Designing a minibinder against a Bacillales ADP-ribose pyrophosphatase

A tyrosine on a helix of our target, ADP-ribose pyrophosphatase from Bacillales, offers a binder both a ring to lean on and a hydroxyl to hydrogen-bond with. Hydrophobic side chains and several charges lie nearby. Every structure and binding outcome here comes from a predictive model rather than a measurement.

Here is the target: MKHLVKVLVLHNNEIVVIEQFRRSLNRRTIELPGGNLNPGEDVVSAAKRELREETGLVCGTLIGLGEYLNTNGTIKVNFFFTKDILEEREQQLDEDEDILVQRHSVAEAFQYVHTGKWEDVRLAMSLYIARSKRLL

And here is the starting binder, with 88 residues: NKYASEIKAFFRIVTEFAEKVEEEEEEDEEEREESLELLKKMFKLLMDLEDEVEEEPDGDDDDRAKDIDKIEKKIEILMKLIQEFLNQ

Structure prediction before any mutation:
Amino acid sequence: MKHLVKVLVLHNNEIVVIEQFRRSLNRRTIELPGGNLNPGEDVVSAAKRELREETGLVCGTLIGLGEYLNTNGTIKVNFFFTKDILEEREQQLDEDEDILVQRHSVAEAFQYVHTGKWEDVRLAMSLYIARSKRLL
Amino acid sequence: NKYASEIKAFFRIVTEFAEKVEEEEEEDEEEREESLELLKKMFKLLMDLEDEVEEEPDGDDDDRAKDIDKIEKKIEILMKLIQEFLNQ
């Protein structure tokens, strides 16, 4: 089973996303920061670690947006929101990673999802759930 | 993948539904909560579809036919959820 975390960040009134090349899709994508848990790692620690590694952002409090388990039980994703950014550091990417950080206003983020410029389902879901919870 | 265009079309429909739910000034809190739960179901089905389409079928014809049948059933469920929204 794959166990992933994804983090929706509001920092300086901007949504923070990552752009990367996905070989399985043969194109660049716009997605939430996140990734797989390490062995023995809890979801909160994984979320903070992945956010720090991919964006350089060191966060404090995380708010849960939900847990998704797919129908056949092979993929679990824990979604988080944070606006509690304590520090901004340099990225810690592996040699084969090409991750670019992008920042967009909340209004731009929803416009991009609405018009199809952003196509990642997990990103869209996180935006709408966070807005319905009045976190955005 | 042959379902990729359909998944993109459904993604667009679900996001349009999400925008309409937020634009409607529903004073009935129960109806607003029902619309949100429907939206969550649509997103969960869409994530399931992406996951199942991205998995490659294993080596025999029976497994491939079952994988295709699962995808098509989820598309039918998603279409029914969209229709329920239109009837609200």

That tyrosine is the target's Y128, and the binder's first two helices both reach it. Each step mutates the binder that ranks best so far, which we call the template.

We begin with F11->W/R12->L/E22->R, all on helix 1. F11 rests against target E119, V121 and A124, R12 grazes the stretch around target H114, and E22 forms a salt bridge with target R131. The variant ranks worse and cannot be placed reliably. Tryptophan may be too bulky here, though the other mutations could share the blame.

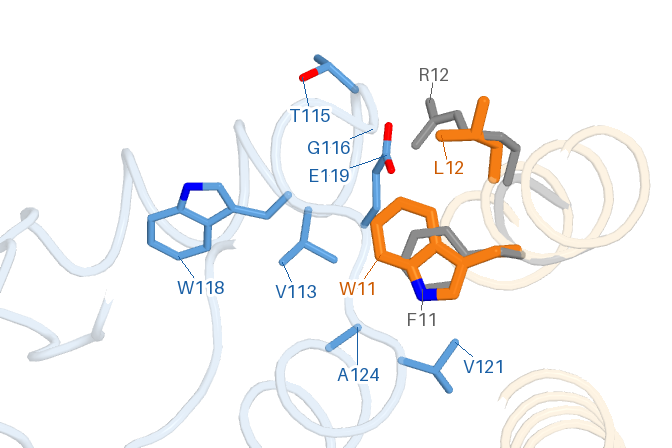
F11->W and R12->L near target E119, V121 and A124, with old side chains gray, new ones orange and target residues blue. Dashes in these pictures mark polar contacts in a single prediction; the text follows the consensus of the predictions, so the two can differ.

Step two is R12->L/F43->N. R12 only skims the target, while F43, on helix 2, lies against target A124, M125 and Y128. The pair is predicted to impair binding, and no dependable pose emerges. A small polar amide is probably a poor substitute for a ring on this hydrophobic patch.

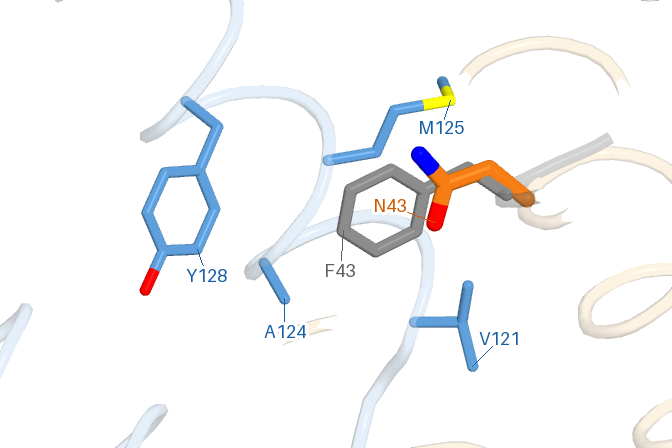
F43->N beside target V121, A124, M125 and Y128.

Step three is A9->E/L36->M. A9 has no lasting contact, and L36, on helix 2, touches target S132. This design ranks better and becomes the template. M36 still meets S132, while binder K8 now nestles against target E119 and binder K74 reaches target T71. Flexible methionine may let the helices settle differently, but we cannot separate the two mutations.

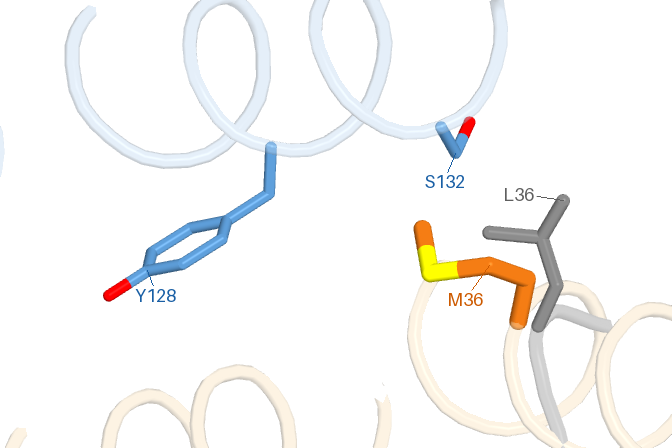
L36->M beside target Y128 and S132.

Next comes E19->K/E29->D/E76->A. On helix 1, E19 hydrogen-bonds to target Y128 and pairs with target R131. E29 pairs with target R134, and E76 is outside the interface. The result ranks worse. K19 touches only target H114, D29 has no partner, and binder T15 leaves Y128. Reversing one charge and shortening another side chain probably wastes the attraction to those arginines.

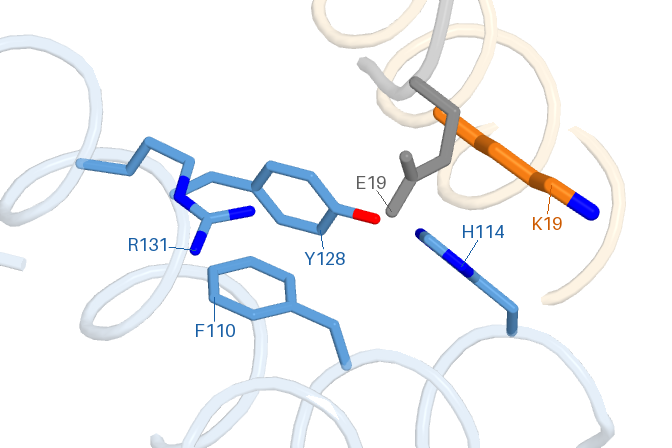
E19->K among target H114, Y128 and R131.

In step five, R12->W/E50->F/D51->Q, R12 is again peripheral. On helix 2, E50 touches target V121 near the like-charged D120, and D51 meets target I75 and forms a salt bridge with R122. The variant ranks far worse, with no trustworthy placement. Two large rings may crowd the interface, and the lost charge may contribute.

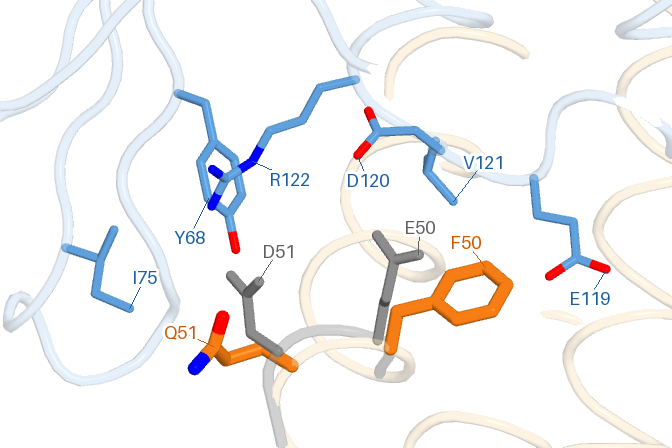
D51->Q and E50->F near target I75, D120, V121 and R122.

Step six is E22->Y/R32->M/E54->Q. E22 pairs with target R131, R32 sits near the similarly positive target R134, and E54 touches target L25. Together they are predicted to impair binding. Y22 lies against R131 without a salt bridge, while M32 and Q54 hold no steady contact. Any relief from charge repulsion is apparently outweighed.

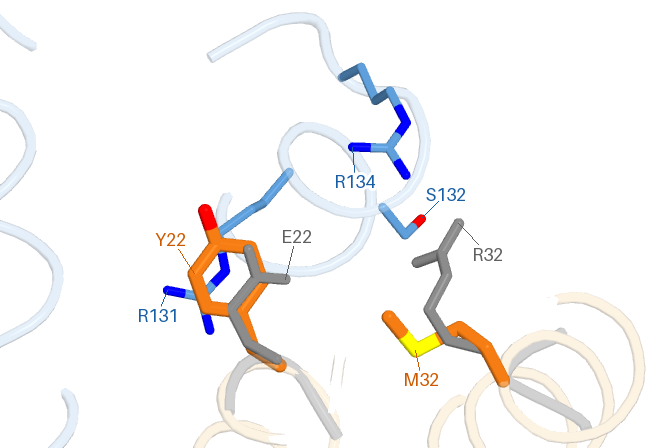
E22->Y and R32->M near target R131, S132 and R134.

Now consider K8->D/R32->K. K8, on helix 1, forms a salt bridge with target E119, and R32 neighbors target R134. This one ranks far worse, and its pose is uncertain. Setting an acid against an acid is the likely problem, although the lysine is not tested alone.

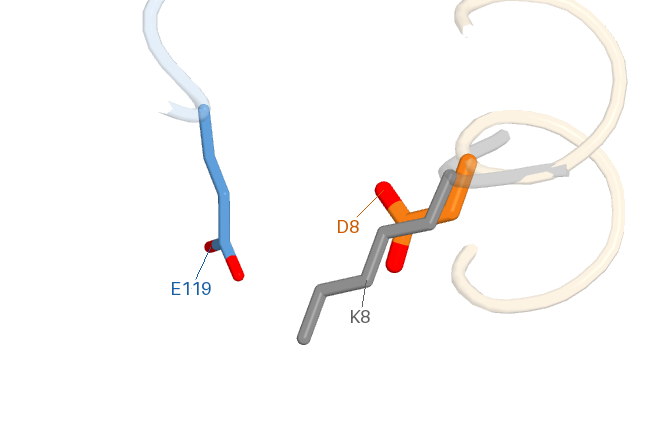
K8->D beside target E119.

Step eight is E29->Q/E55->G/K74->R. E29 pairs with target R134, E55 sits in a loop without a partner, and K74, on helix 3, touches target T71. The ranking is essentially unchanged, so the template stays. Q29 loses its salt bridge and R74 keeps T71, while binder E54 and E56 gain bridges to target R27 and K2. Gains and losses may cancel.

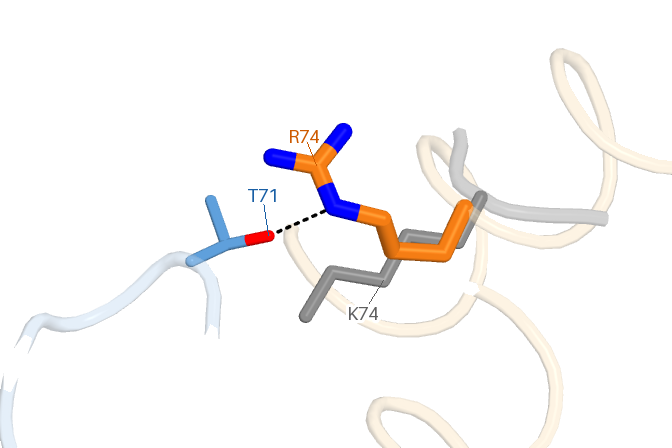
K74->R beside target T71.

Step nine brings F11->R/D51->E/E55->D. F11 sits among target V113, E119, V121 and A124, D51 engages target I75 and R122, and E55 is free. The design ranks far worse. R11 hydrogen-bonds to the backbone of E119 but gives up V113 and A124, and E51 loses the salt bridge. A new polar bond seems not to repay the lost hydrophobic packing.

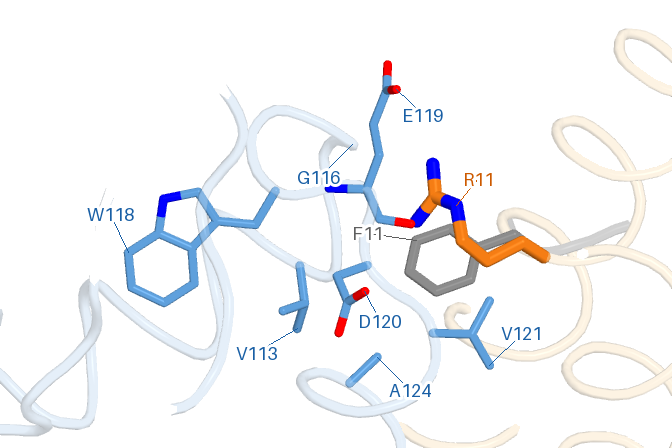
F11->R among target V113, E119, V121 and A124.

Step ten, K44->M/M47->V/D48->I, falls entirely on helix 2. K44 touches target Y68, M47 spans target Y68, V121, R122 and M125, and D48 hydrogen-bonds to target Y68 and T71. The trio is predicted to impair binding greatly, leaving no convincing pose. Isoleucine cannot make aspartate's side-chain hydrogen bonds, and two beta-branched residues may also strain the helix.

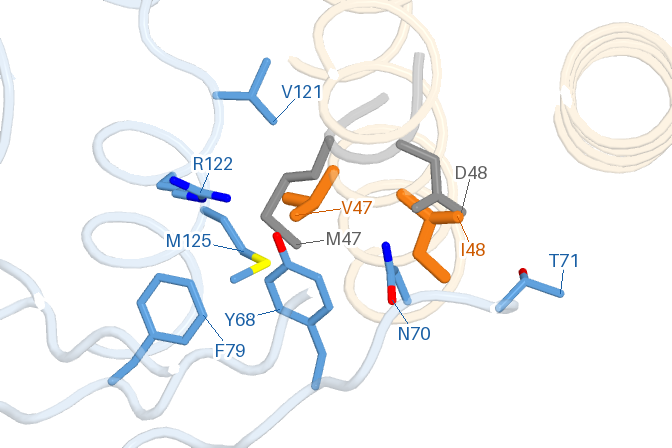
M47->V and D48->I near target Y68, T71, V121 and M125.

Then we have T15->V/E22->A/E34->R. T15, on helix 1, lies against target V113 and Y128, E22 pairs with target R131, and E34 has no stable contact. This variant ranks far better and is our new template. V15 touches V113, A22 meets R131 without a salt bridge, and R34 stays free. Trading a hydroxyl for a methyl plausibly suits the hydrophobic neighbor, but the contacts alone do not explain so large a gain.

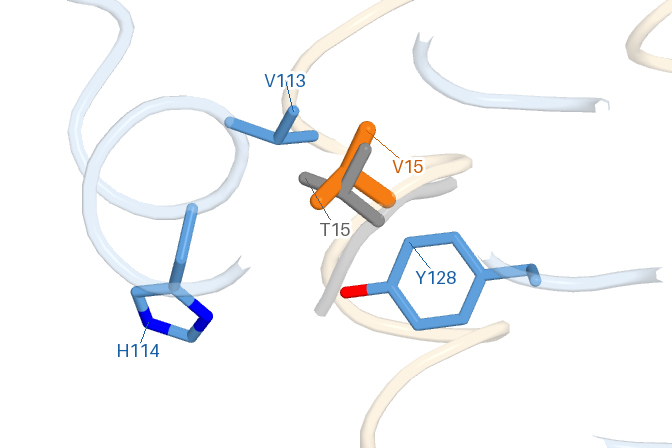
T15->V near target V113, H114 and Y128.

Step twelve is F11->M/A18->E/K40->L. F11 contacts target E119, V121 and A124, A18 faces target Y128, and K40 touches target I129. The combination ranks far worse. M11 loses E119, and L40 keeps I129. E18 gains a salt bridge to target R131, yet binder E19 loses its hydrogen bond to Y128. Perhaps methionine fills the ring's space poorly, or glutamate disturbs the fit around the tyrosine.

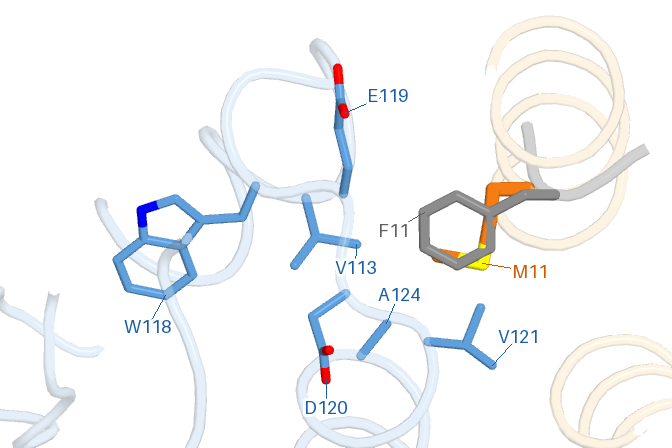
F11->M among target E119, V121 and A124.

In step thirteen, K44->M/M47->Q/K74->Y, K44 only brushes target L69 and T71 in this template. M47 spans target Y68, V121, R122 and M125, and K74 touches T71. These mutations are predicted to improve binding, and all are carried forward. M44 reaches Y68, Q47 keeps V121 and R122, and Y74 rests on T71. Binder M36 and F43 gain target I129 and V121, respectively, which may offset binder D51 losing its salt bridge. K44->M also appeared in step ten, so its companions seem to matter.

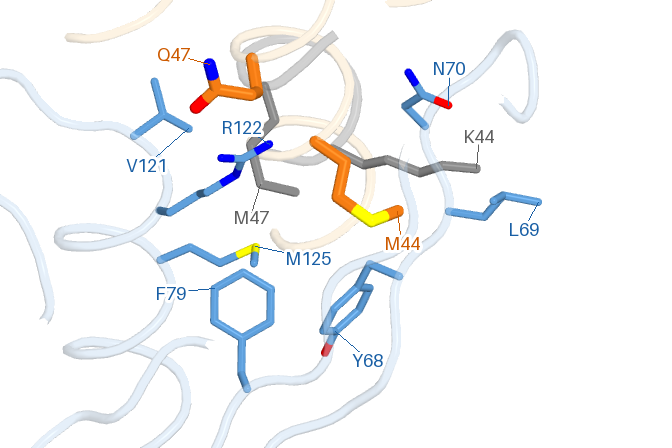
M47->Q and K44->M near target Y68, V121, R122 and M125.

Step fourteen is V15->W/R32->E/M44->W. V15 now touches target V113 and Y128, R32 hydrogen-bonds to the backbone of target S132, and M44 lies on target Y68. The variant ranks far worse and finds no reliable pose. The tryptophans probably overfill their spaces, and glutamate cannot donate arginine's hydrogen bond.

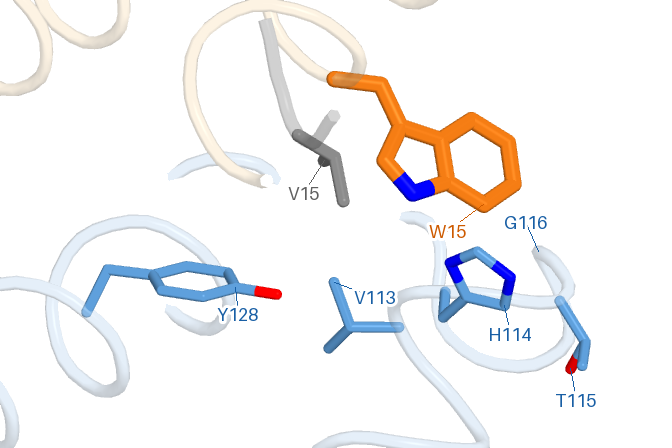
V15->W, overlaid on the template's pose, near target V113, H114 and Y128.

We turn to A18->K/F43->D/L46->Y. A18 faces target Y128, F43 covers target V121, A124 and M125, and L46 also touches V121. Predicted binding is severely impaired, and the placement is unresolved. As with asparagine earlier, a polar group at position 43 likely suits this hydrophobic patch badly, though the larger residues at 18 and 46 may also interfere.

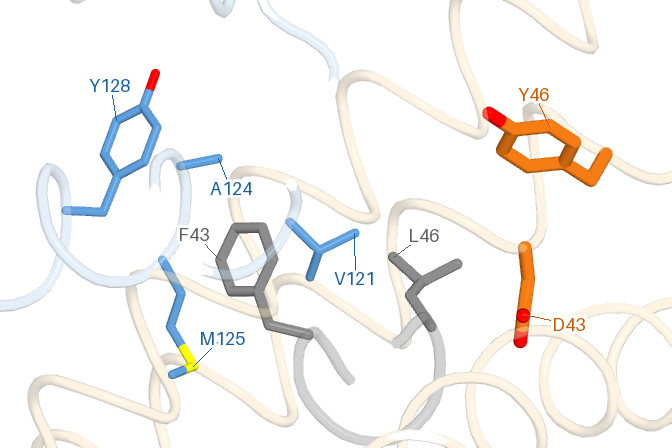
F43->D and L46->Y, overlaid on the template's pose, near target V121, A124 and M125.

Step sixteen is L45->S/E50->D/Y74->W. L45 grazes target T71, E50 skims target E119 and V121, and Y74 rests on T71. This design ranks worse. S45 and D50 make no persistent contact, W74 keeps T71, and binder M44 gains target M125. These small shifts offer no clear explanation.

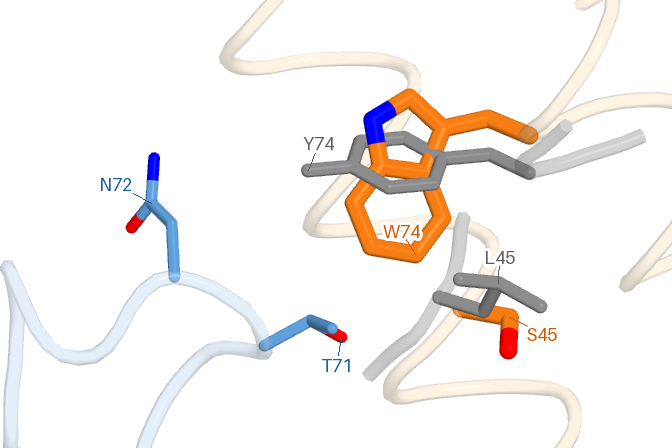
Y74->W and L45->S near target T71 and N72.

The best design is therefore that of step thirteen, carrying A9->E/T15->V/E22->A/E34->R/L36->M/K44->M/M47->Q/K74->Y. It ranks far better than the start, and its interface is predicted with confidence.

Its sequence is: NKYASEIKEFFRIVVEFAEKVAEEEEEDEEERERSMELLKKMFMLLQDLEDEVEEEPDGDDDDRAKDIDKIEKYIEILMKLIQEFLNQ

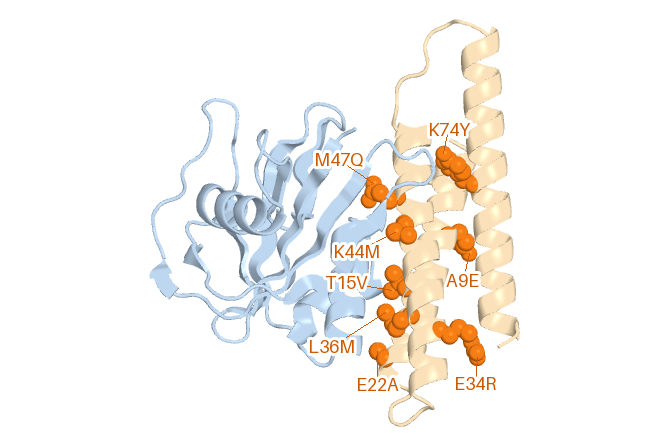
The whole final complex, with the target pale blue, the binder pale orange and side chains that differ from the start as orange spheres.

So what does this target want? Because mutations came in groups, each lesson is an inference. The predictions favor a hydrophobic center, with binder F11, F43 and L46 over the patch formed by target V121, A124 and M125. Around target Y128 and R131 they favor compact side chains, binder V15, A18 and A22, with E19 hydrogen-bonding to the tyrosine. Methionines at binder positions 36 and 44 suit target I129 and Y68, and position 47 accepts glutamine.

At the rim, they favor keeping binder K8 and R32, along with D48 for its hydrogen bonds to target T71, which binder Y74 also touches. They disfavor designs with polar residues at 43, replacements for F11, tryptophans at the interface, or reversed charges at 8, 19 and 32. Salt bridges from binder positions 22 and 51 appear dispensable, so the predictions seem to reward a close fit more than the mere addition of charge pairs.